Researcher: The target is a putative beta-lactamase-inhibitor-like PepSY-like domain-containing protein from Echinicola pacifica, possibly a single domain of it: MALGFSSLTSCDIEEVLTDSEIPAEIKSFITMHFPDHDILHAVKDKEGITKAYDIILEDNIQLEFNKNLEIISIDAMHKLPNEVVPENIRAYIAANFAGHTITEWEIEAGIQQIELENGIEIDFTLEGEFIKIKY

The starting binder is a nanobody: QVQLVESGGGSVQAGGSLRLSCAASGVTRSVYSYGWFRQAPGKQREFVAAILLFGGSKYYADSVKGRFTITRDNAKNTMYLQMDSLKPEDTAVYYCNAKSWRSSGGRYHYWGQGTQVTVSS

Predicted structure:
């Protein structure tokens, strides 16, 4: 463990990125879906199995991208933009959780998981079909 | 393995104050958020407050804005919820929460066991 770095990750498997080092695909995603939010912090995980990039934006928006520069996790304390959550999932929430908002979305282990502002988690297939609710 | 232990719950008259503490152990740099949630009898769990470790931004449910304050003591790995102007509807079990990224992708949510807050009219 190198002195002066984060515990396990900063000197061997994790790299803090400057603005010019952030892949253009990630910047384009942010410009498209979070245009009013500056990038505050970006980290590349060199030895991650699935996750490759962690991005922190203003207003506590946190994004995770895989090695193919595809979004796999979005965590905010506010309603997510409609475009980043599949339409059939949004329709399910509108029909069954009227008045609640989706604040988190991720792909994990072959499913999509969303979280509402009240902490309820709901699992969907990759095709957007409902699986279960975790109260 | 992150472990969270809440303390500071108890009984208080309406209009009174309590301060909850959440002591975190096993914390890694992948933890990015601490929060408080609560669950009243017969109701679903609801968000109360959160503090993000990068930048220190704080967020509150509308029902507690202006009355509750979340703070963090970095040296002690401890988060606090100052609860002022308490109302009977604040009666609930309060849970500390932490969020972290996984090295394999995705995120972990860690929960404490909860501390009871009872507000009498």
């Amino acid at each position: 463990m190198a002195l002066g770095f984060s515990s396990l990750t900063s000197c061997d498997i994790e790299e803090v990125l400057t603005d010019s080092e952030i892949p253009a695909e990630i910047k384009s995603f942010i410009t498209m879906h979070f245009p009013d939010h500056d990038i505050l912090h970006a980290v590349k995980d060199k030895e991650g199995i699935t996750k490759a990039y962690d991005i922190i934006l203003e207003d506590n928006i946190q994004l995770e991208f895989n090695k193919n520069l595809e979004i796999i996790s979005i965590d905010a304390m506010h309603k997510l933009p409609n475009e980043v959550v599949p339409e059939n999932i949004r329709a399910y929430i509108a029909a069954n959780f009227a008045g609640h908002t989706i604040t988190e979305w991720e792909i994990e282990a072959g499913i999509q998981q969303i979280e509402l502002e009240n902490g309820i988690e709901i699992d969907f297939t990759l095709e957007g079909e409902f699986i279960k609710i975790k109260y | 393995q992150v472990q969270l232990v809440e303390s500071g719950g108890g009984s208080v008259q309406a209009g009174g104050s309590l301060r909850l503490s959440c002591a975190a152990s096993g914390v890694t740099r992948s933890v990015y958020s601490y929060g408080w949630f609560r669950q009243a009898p017969g109701k679903q769990r609801e968000f109360v407050a959160a503090i993000l470790l990068f930048g220190g931004s704080k967020y509150y449910a509308d029902s507690v804005k202006g009355r509750f304050t979340i703070t963090r003591d970095n040296a002690k790995n401890t988060m606090y919820l100052q609860m002022d102007s308490l109302k009977p509807e604040d009666t609930a079990v309060y849970y500390c929460n932490a969020k972290s990224w996984r090295s394999s992708g995705g995120r972990y949510h860690y929960w404490g066991q909860g501390t009871q807050v009872t507000v009498s009219s």

How does it sit?

Modeller: Every structure and binding outcome here comes from prediction, with nothing measured. Numbering runs sequentially along each chain, without an antibody scheme.

The binder lies across an acidic face made largely of strands. In CDR3, Lys99, Arg102 and Arg107 pair with target carboxylates. Tyr32 in CDR1 meets target Gln62 and Asp75, while CDR2 reaches target Leu40, Ile56 and Asn60. The framework touches target Met77 and the stretch around Gly119. Each candidate is compared with the template, the best design so far.

Researcher: Can you tell me whether Tyr59Trp damages the interface?

Modeller: Yes, predicted binding suffers. In CDR2, Tyr59 rests against target Asp59, Asn60 and Met77, hydrogen bonding to Asn60 and the Asp59 backbone. The candidate has no reliable pose, but tryptophan is bulkier and lacks the hydroxyl, so it may fit these partners poorly.

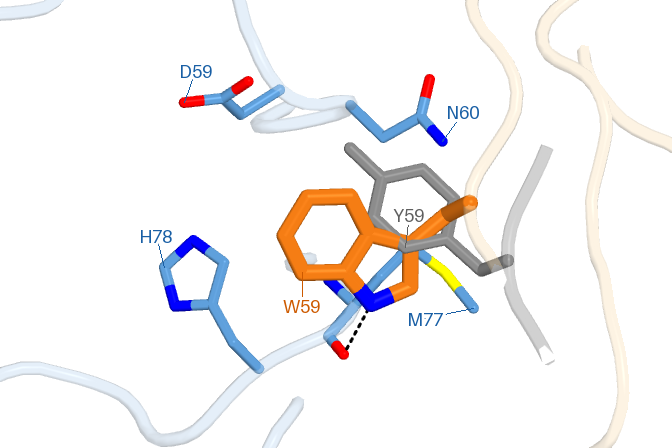
Tyr59Trp, with the old side chain gray, the new one orange, and target Asp59, Asn60, Met77 and His78 blue. Each close-up shows one of several predicted models, with close polar atoms joined by dashes; only those that persist from model to model count as bonds in the text.

Researcher: Would Lys99Ser hurt the binder's grip?

Modeller: Yes, it is expected to weaken it. The binder's Lys99 forms salt bridges with target Asp75 and Glu104. Serine's placement is uncertain, though a short, neutral side chain cannot replace that charge pairing.

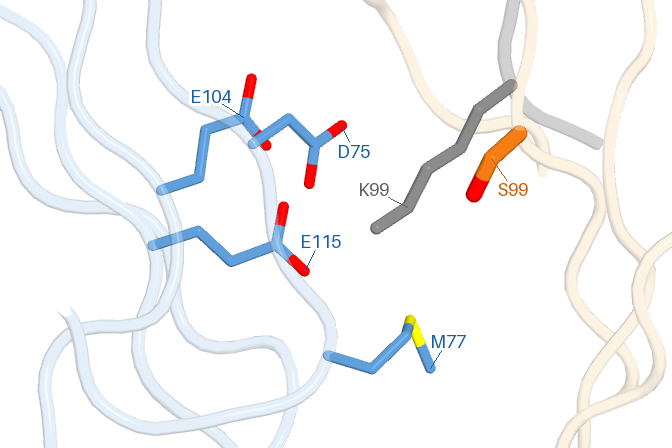
Lys99Ser beside target Asp75, Met77, Glu104 and Glu115.

Researcher: How does Leu52Ile stack up against the template?

Modeller: Behind it in predicted binding. Leu52 in CDR2 leans on target Asn60, and the candidate cannot be placed with confidence. Isoleucine branches closer to the backbone, which might crowd a tight spot.

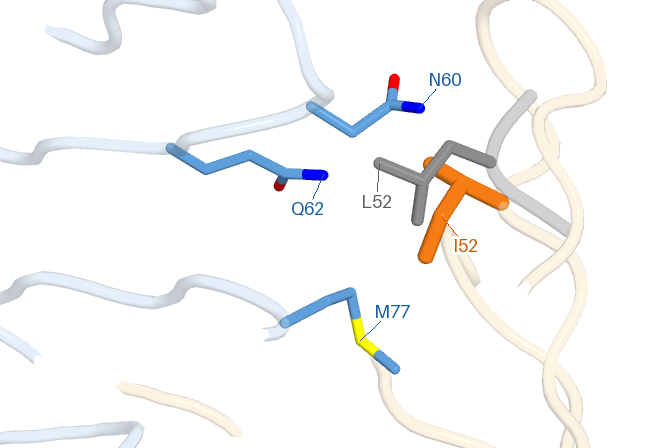
Leu52Ile with target Asn60, Gln62 and Met77.

Researcher: Is Arg102Thr harmful or helpful to the complex?

Modeller: Harmful, by the predictions. The binder's Arg102 lies against target Glu108 and forms a salt bridge with it. No dependable pose emerges for threonine, but losing both reach and positive charge is a plausible cause.

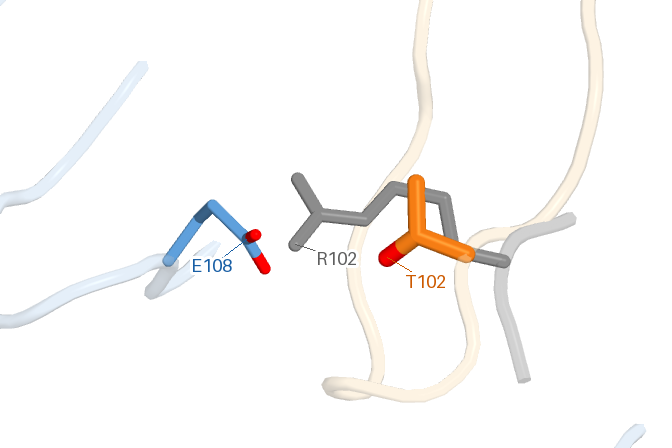
Arg102Thr near target Glu108.

Researcher: Is binding preserved with Leu52Ala?

Modeller: Preserved and greatly improved in the predictions, so this becomes the template. Alanine still touches target Asn60. Binder Tyr32 gains contact with target Ile56, and binder Ser33 and Trp101 gain hydrogen bonds to target Asn60 and Glu14, respectively. Trp101 loses its packing against target Glu64, and binder Ser104 its backbone bond to target Thr50. Together with the isoleucine result, this suggests that less bulk here lets neighbouring residues settle better.

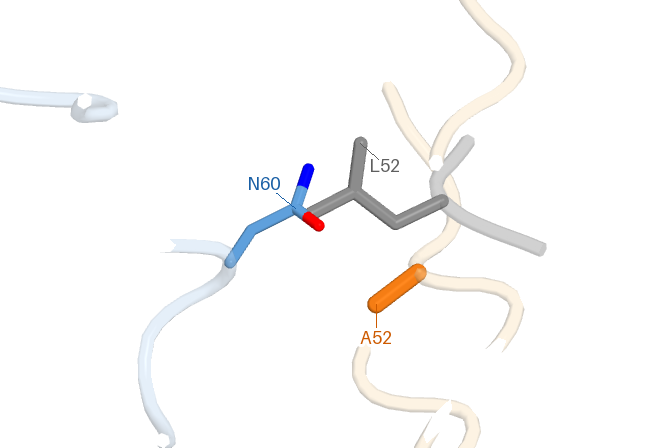
Leu52Ala beside target Asn60.

Researcher: Does Phe54Leu damage the interface?

Modeller: Yes, computed binding suffers badly. Phe54 in CDR2 covers a largely hydrophobic patch formed by target Leu40, His41 and Ile56. The candidate lacks a trustworthy pose, but the result hints that hydrophobicity without the broad, flat ring is insufficient.

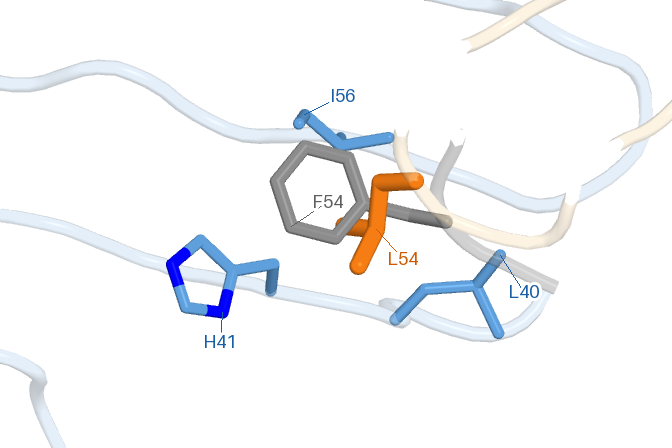
Phe54Leu with target Leu40, His41 and Ile56.

Researcher: Would Tyr32His loosen the binder's hold?

Modeller: Yes, the predicted hold is far weaker. Binder Tyr32 sits against target Ile56, Gln62 and Asp75, and hydrogen bonds to Asp75. Histidine's contacts are unresolved; its smaller ring may be unable to span those partners.

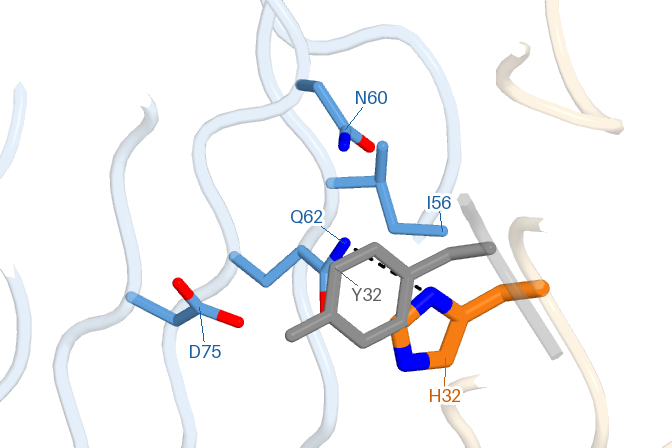
Tyr32His among target Ile56, Asn60, Gln62 and Asp75.

Researcher: How does Phe54Ser compare with the template?

Modeller: Far behind it in modelled binding, with no convincing pose. Small, polar serine presumably leaves bare the patch that phenylalanine covers on target Leu40, His41 and Ile56. Like leucine, it lacks the aromatic face.

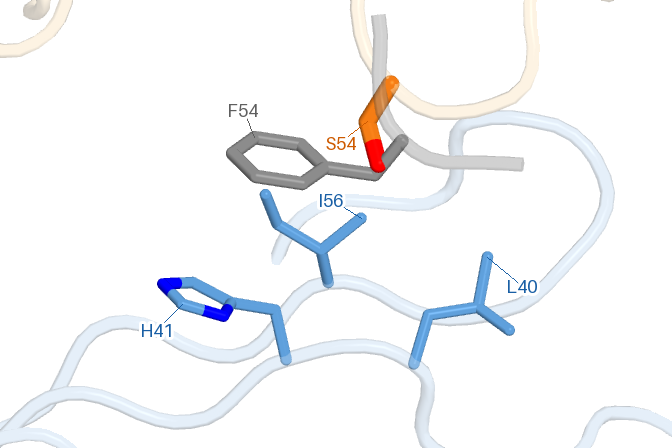
Phe54Ser with target Leu40, His41 and Ile56.

Researcher: Does Trp101Gln help or harm the complex?

Modeller: It is predicted to harm it severely. In CDR3, Trp101 packs against target Val43, Asp54, Ile56 and Gln62, and hydrogen bonds to Glu14 and Asp54. Glutamine bonds to target Asp54 and Glu64 but loses the packing. Binder Arg102 and Arg107 gain contacts, yet Arg107 loses its salt bridge to target Glu104, and binder Tyr32 and Ser33 lose their links to target Ile56 and Asn60. The cost may therefore be spread across the interface.

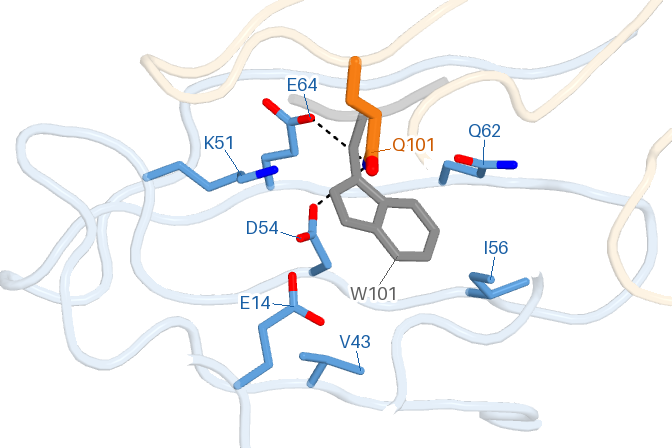
Trp101Gln among target Glu14, Val43, Asp54, Ile56, Gln62 and Glu64.

Researcher: Is binding maintained with His109Gln?

Modeller: No, predicted binding is sharply reduced. His109 in CDR3 hydrogen bonds to target Glu104 and Glu115. Glutamine can also donate hydrogen bonds, so the ring's geometry may matter, although the candidate's pose is too uncertain to show this.

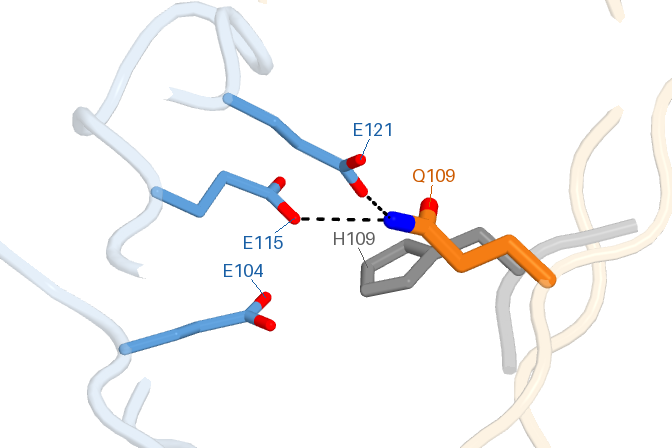
His109Gln near target Glu104, Glu115 and Glu121.

Researcher: Can you say whether Ser33Arg damages the interface?

Modeller: No, it is expected to benefit binding, and it joins Leu52Ala in the template. Ser33 in CDR1 hydrogen bonds to target Asn60. Arginine keeps that bond, adds one to the same residue's backbone, lies against target Met77 and forms a salt bridge with target Asp75. Its length and charge seem well suited here. Elsewhere, binder Tyr32 and Tyr59 gain hydrogen bonds, Gln44 loses one and Arg107 trades partners.

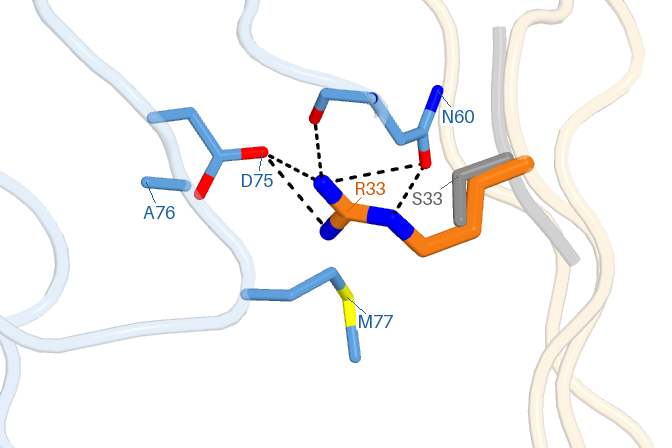
Ser33Arg beside target Asn60, Asp75, Ala76 and Met77.

Researcher: Would Ser103Thr hurt the grip?

Modeller: No, computed binding holds about steady, and the template stays. Ser103 in CDR3 only grazes the target around Ile13, Glu14, Asp45 and Lys51, and the chemically similar threonine does likewise.

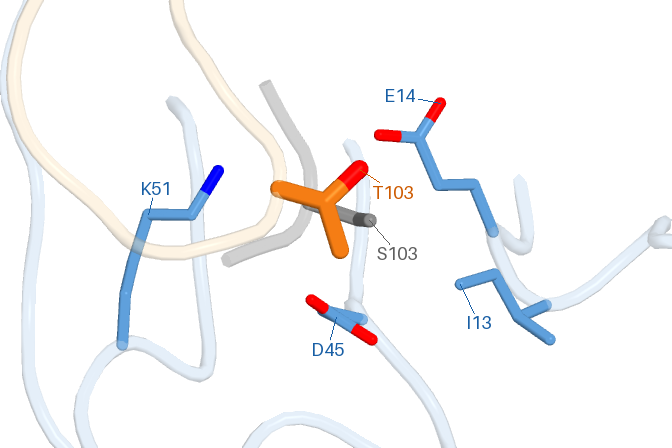
Ser103Thr near target Ile13, Glu14, Asp45 and Lys51.

Researcher: Where does Trp101Pro stand against the template?

Modeller: Roughly level in predicted binding, so tryptophan stays. Proline gives up the hydrogen bond to target Asp54 and the packing against Asp54, Ile56 and Gln62, and binder Tyr32 loses contacts too. However, binder Arg107 gains a salt bridge to target Glu64, while binder His109 and Trp111 meet target Glu121 and Gly119. These gains may compensate, but the contacts don't clearly explain why proline is tolerated when glutamine, on an earlier template, is not.

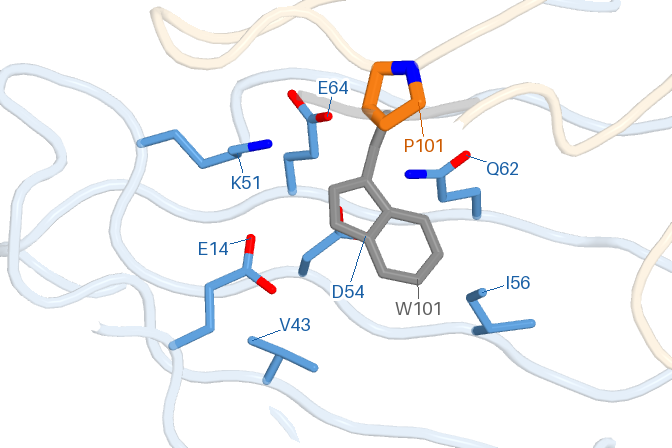
Trp101Pro among target Lys51, Asp54, Ile56, Gln62 and Glu64.

Researcher: Is Tyr32Asn helpful or harmful?

Modeller: Very harmful to modelled binding. Asparagine hydrogen bonds to target Gln62 but loses tyrosine's packing and its bonds to target Asp75 and Asn60. Binder Arg33 also loses its bonds to Asn60, and binder Trp101 its contact with target Ile56. As with histidine, a shorter side chain seems unable to support this network.

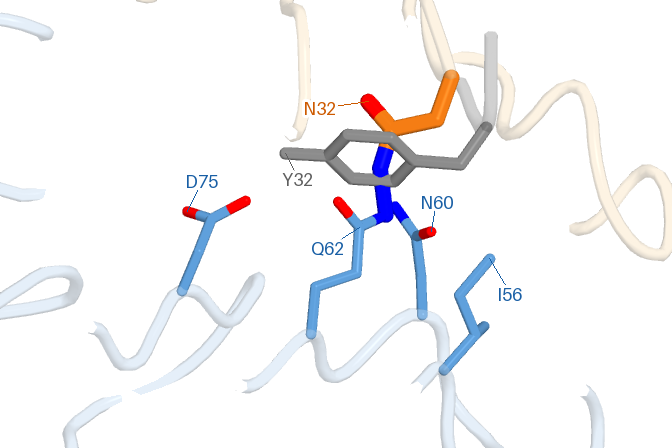
Tyr32Asn among target Ile56, Asn60, Gln62 and Asp75.

Researcher: Does Ser104Pro preserve binding?

Modeller: Yes, predicted binding is essentially preserved, and the template is unchanged. Ser104 in CDR3 just brushes target Asp45, while proline lightly touches that residue and target Ile49, Thr50 and Lys51. This peripheral spot apparently tolerates a stiffer backbone.

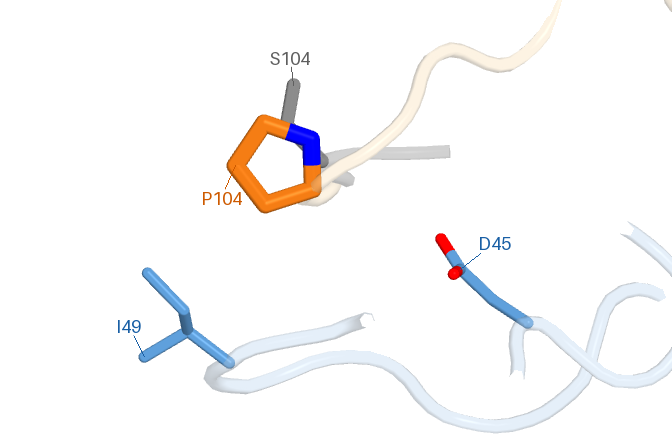
Ser104Pro near target Asp45 and Ile49.

Researcher: Does Ser103Ile do the interface any damage?

Modeller: No, computed binding improves, and the substitution enters the template. Like serine, isoleucine hardly meets the target, skimming only Glu14. Elsewhere, binder Arg33 and Trp101 gain packing against target Asn60 and Val43, and binder Tyr108 hydrogen bonds to target Glu64, while binder Gly106 and Arg107 lose hydrogen bonds. Since threonine makes little difference, isoleucine's greater bulk or hydrophobicity may act indirectly by reshaping CDR3.

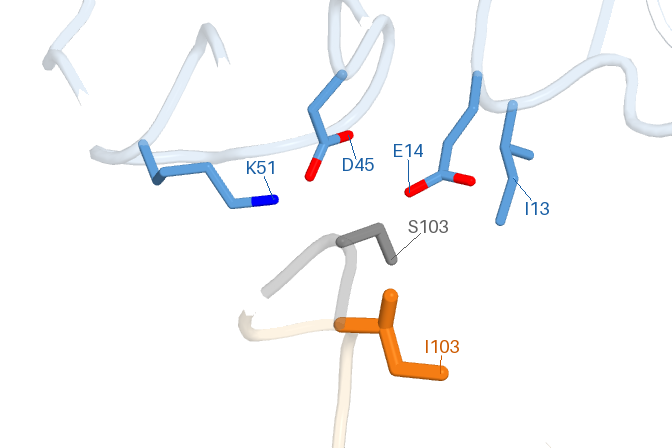
Ser103Ile near target Ile13, Glu14, Asp45 and Lys51.

Researcher: Would Gly55Lys weaken the grip?

Modeller: Yes, it is predicted to. Either residue at this CDR2 position scarcely reaches target Leu40, but the pose shifts. Binder Arg107 gains contacts with target Ser73 and Glu104, whereas binder Arg29 loses a salt bridge to target Glu14, and binder Tyr32 loses its links to target Ile56 and Asn60. Glycine may permit a loop shape that lysine disfavors.

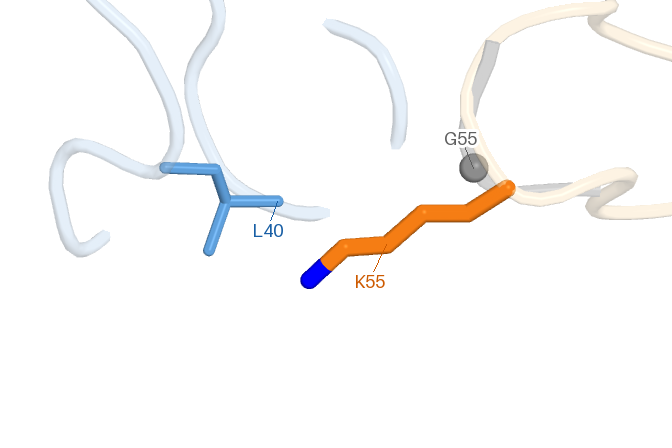
Gly55Lys near target Leu40, with the old binder laid onto the new pose.

Researcher: Which design is best overall?

Modeller: Ser33Arg/Leu52Ala/Ser103Ile, which has a confidently modelled interface and far better predicted binding than the start: QVQLVESGGGSVQAGGSLRLSCAASGVTRSVYRYGWFRQAPGKQREFVAAIALFGGSKYYADSVKGRFTITRDNAKNTMYLQMDSLKPEDTAVYYCNAKSWRISGGRYHYWGQGTQVTVSS

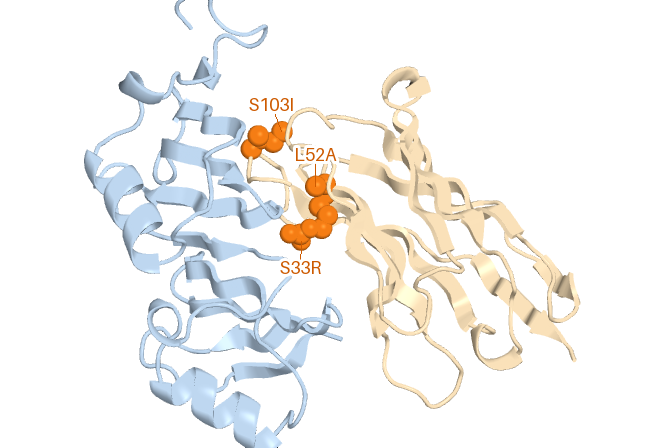
The final complex, with the target pale blue, the binder pale orange and the Ser33Arg/Leu52Ala/Ser103Ile side chains as orange spheres.

Researcher: What does this target want from a binder?

Modeller: The predictions favor positive charges and hydrogen bond donors aimed at its carboxylates: binder Arg33 and Lys99 at target Asp75, binder Arg102 at target Glu108, and binder Lys99 and His109 at target Glu104 and Glu115. They also favor particular aromatic rings: binder Tyr32 between target Ile56 and Asp75, binder Phe54 on the target's Leu40 patch, and binder Tyr59 beside target Asn60 and Met77.

Elsewhere on the binder, they prefer a small alanine at 52, glycine at 55 and isoleucine at 103. Proline is tolerated at 101 and 104, without clear gain. They argue against glutamine at 101 or 109, shrinking the side chains at 32 or 54, enlarging the ring at 59, and removing the charges at 99 or 102. Added positive charge appears useful where it reaches an acidic partner, as at 33, and can be costly elsewhere, as at 55.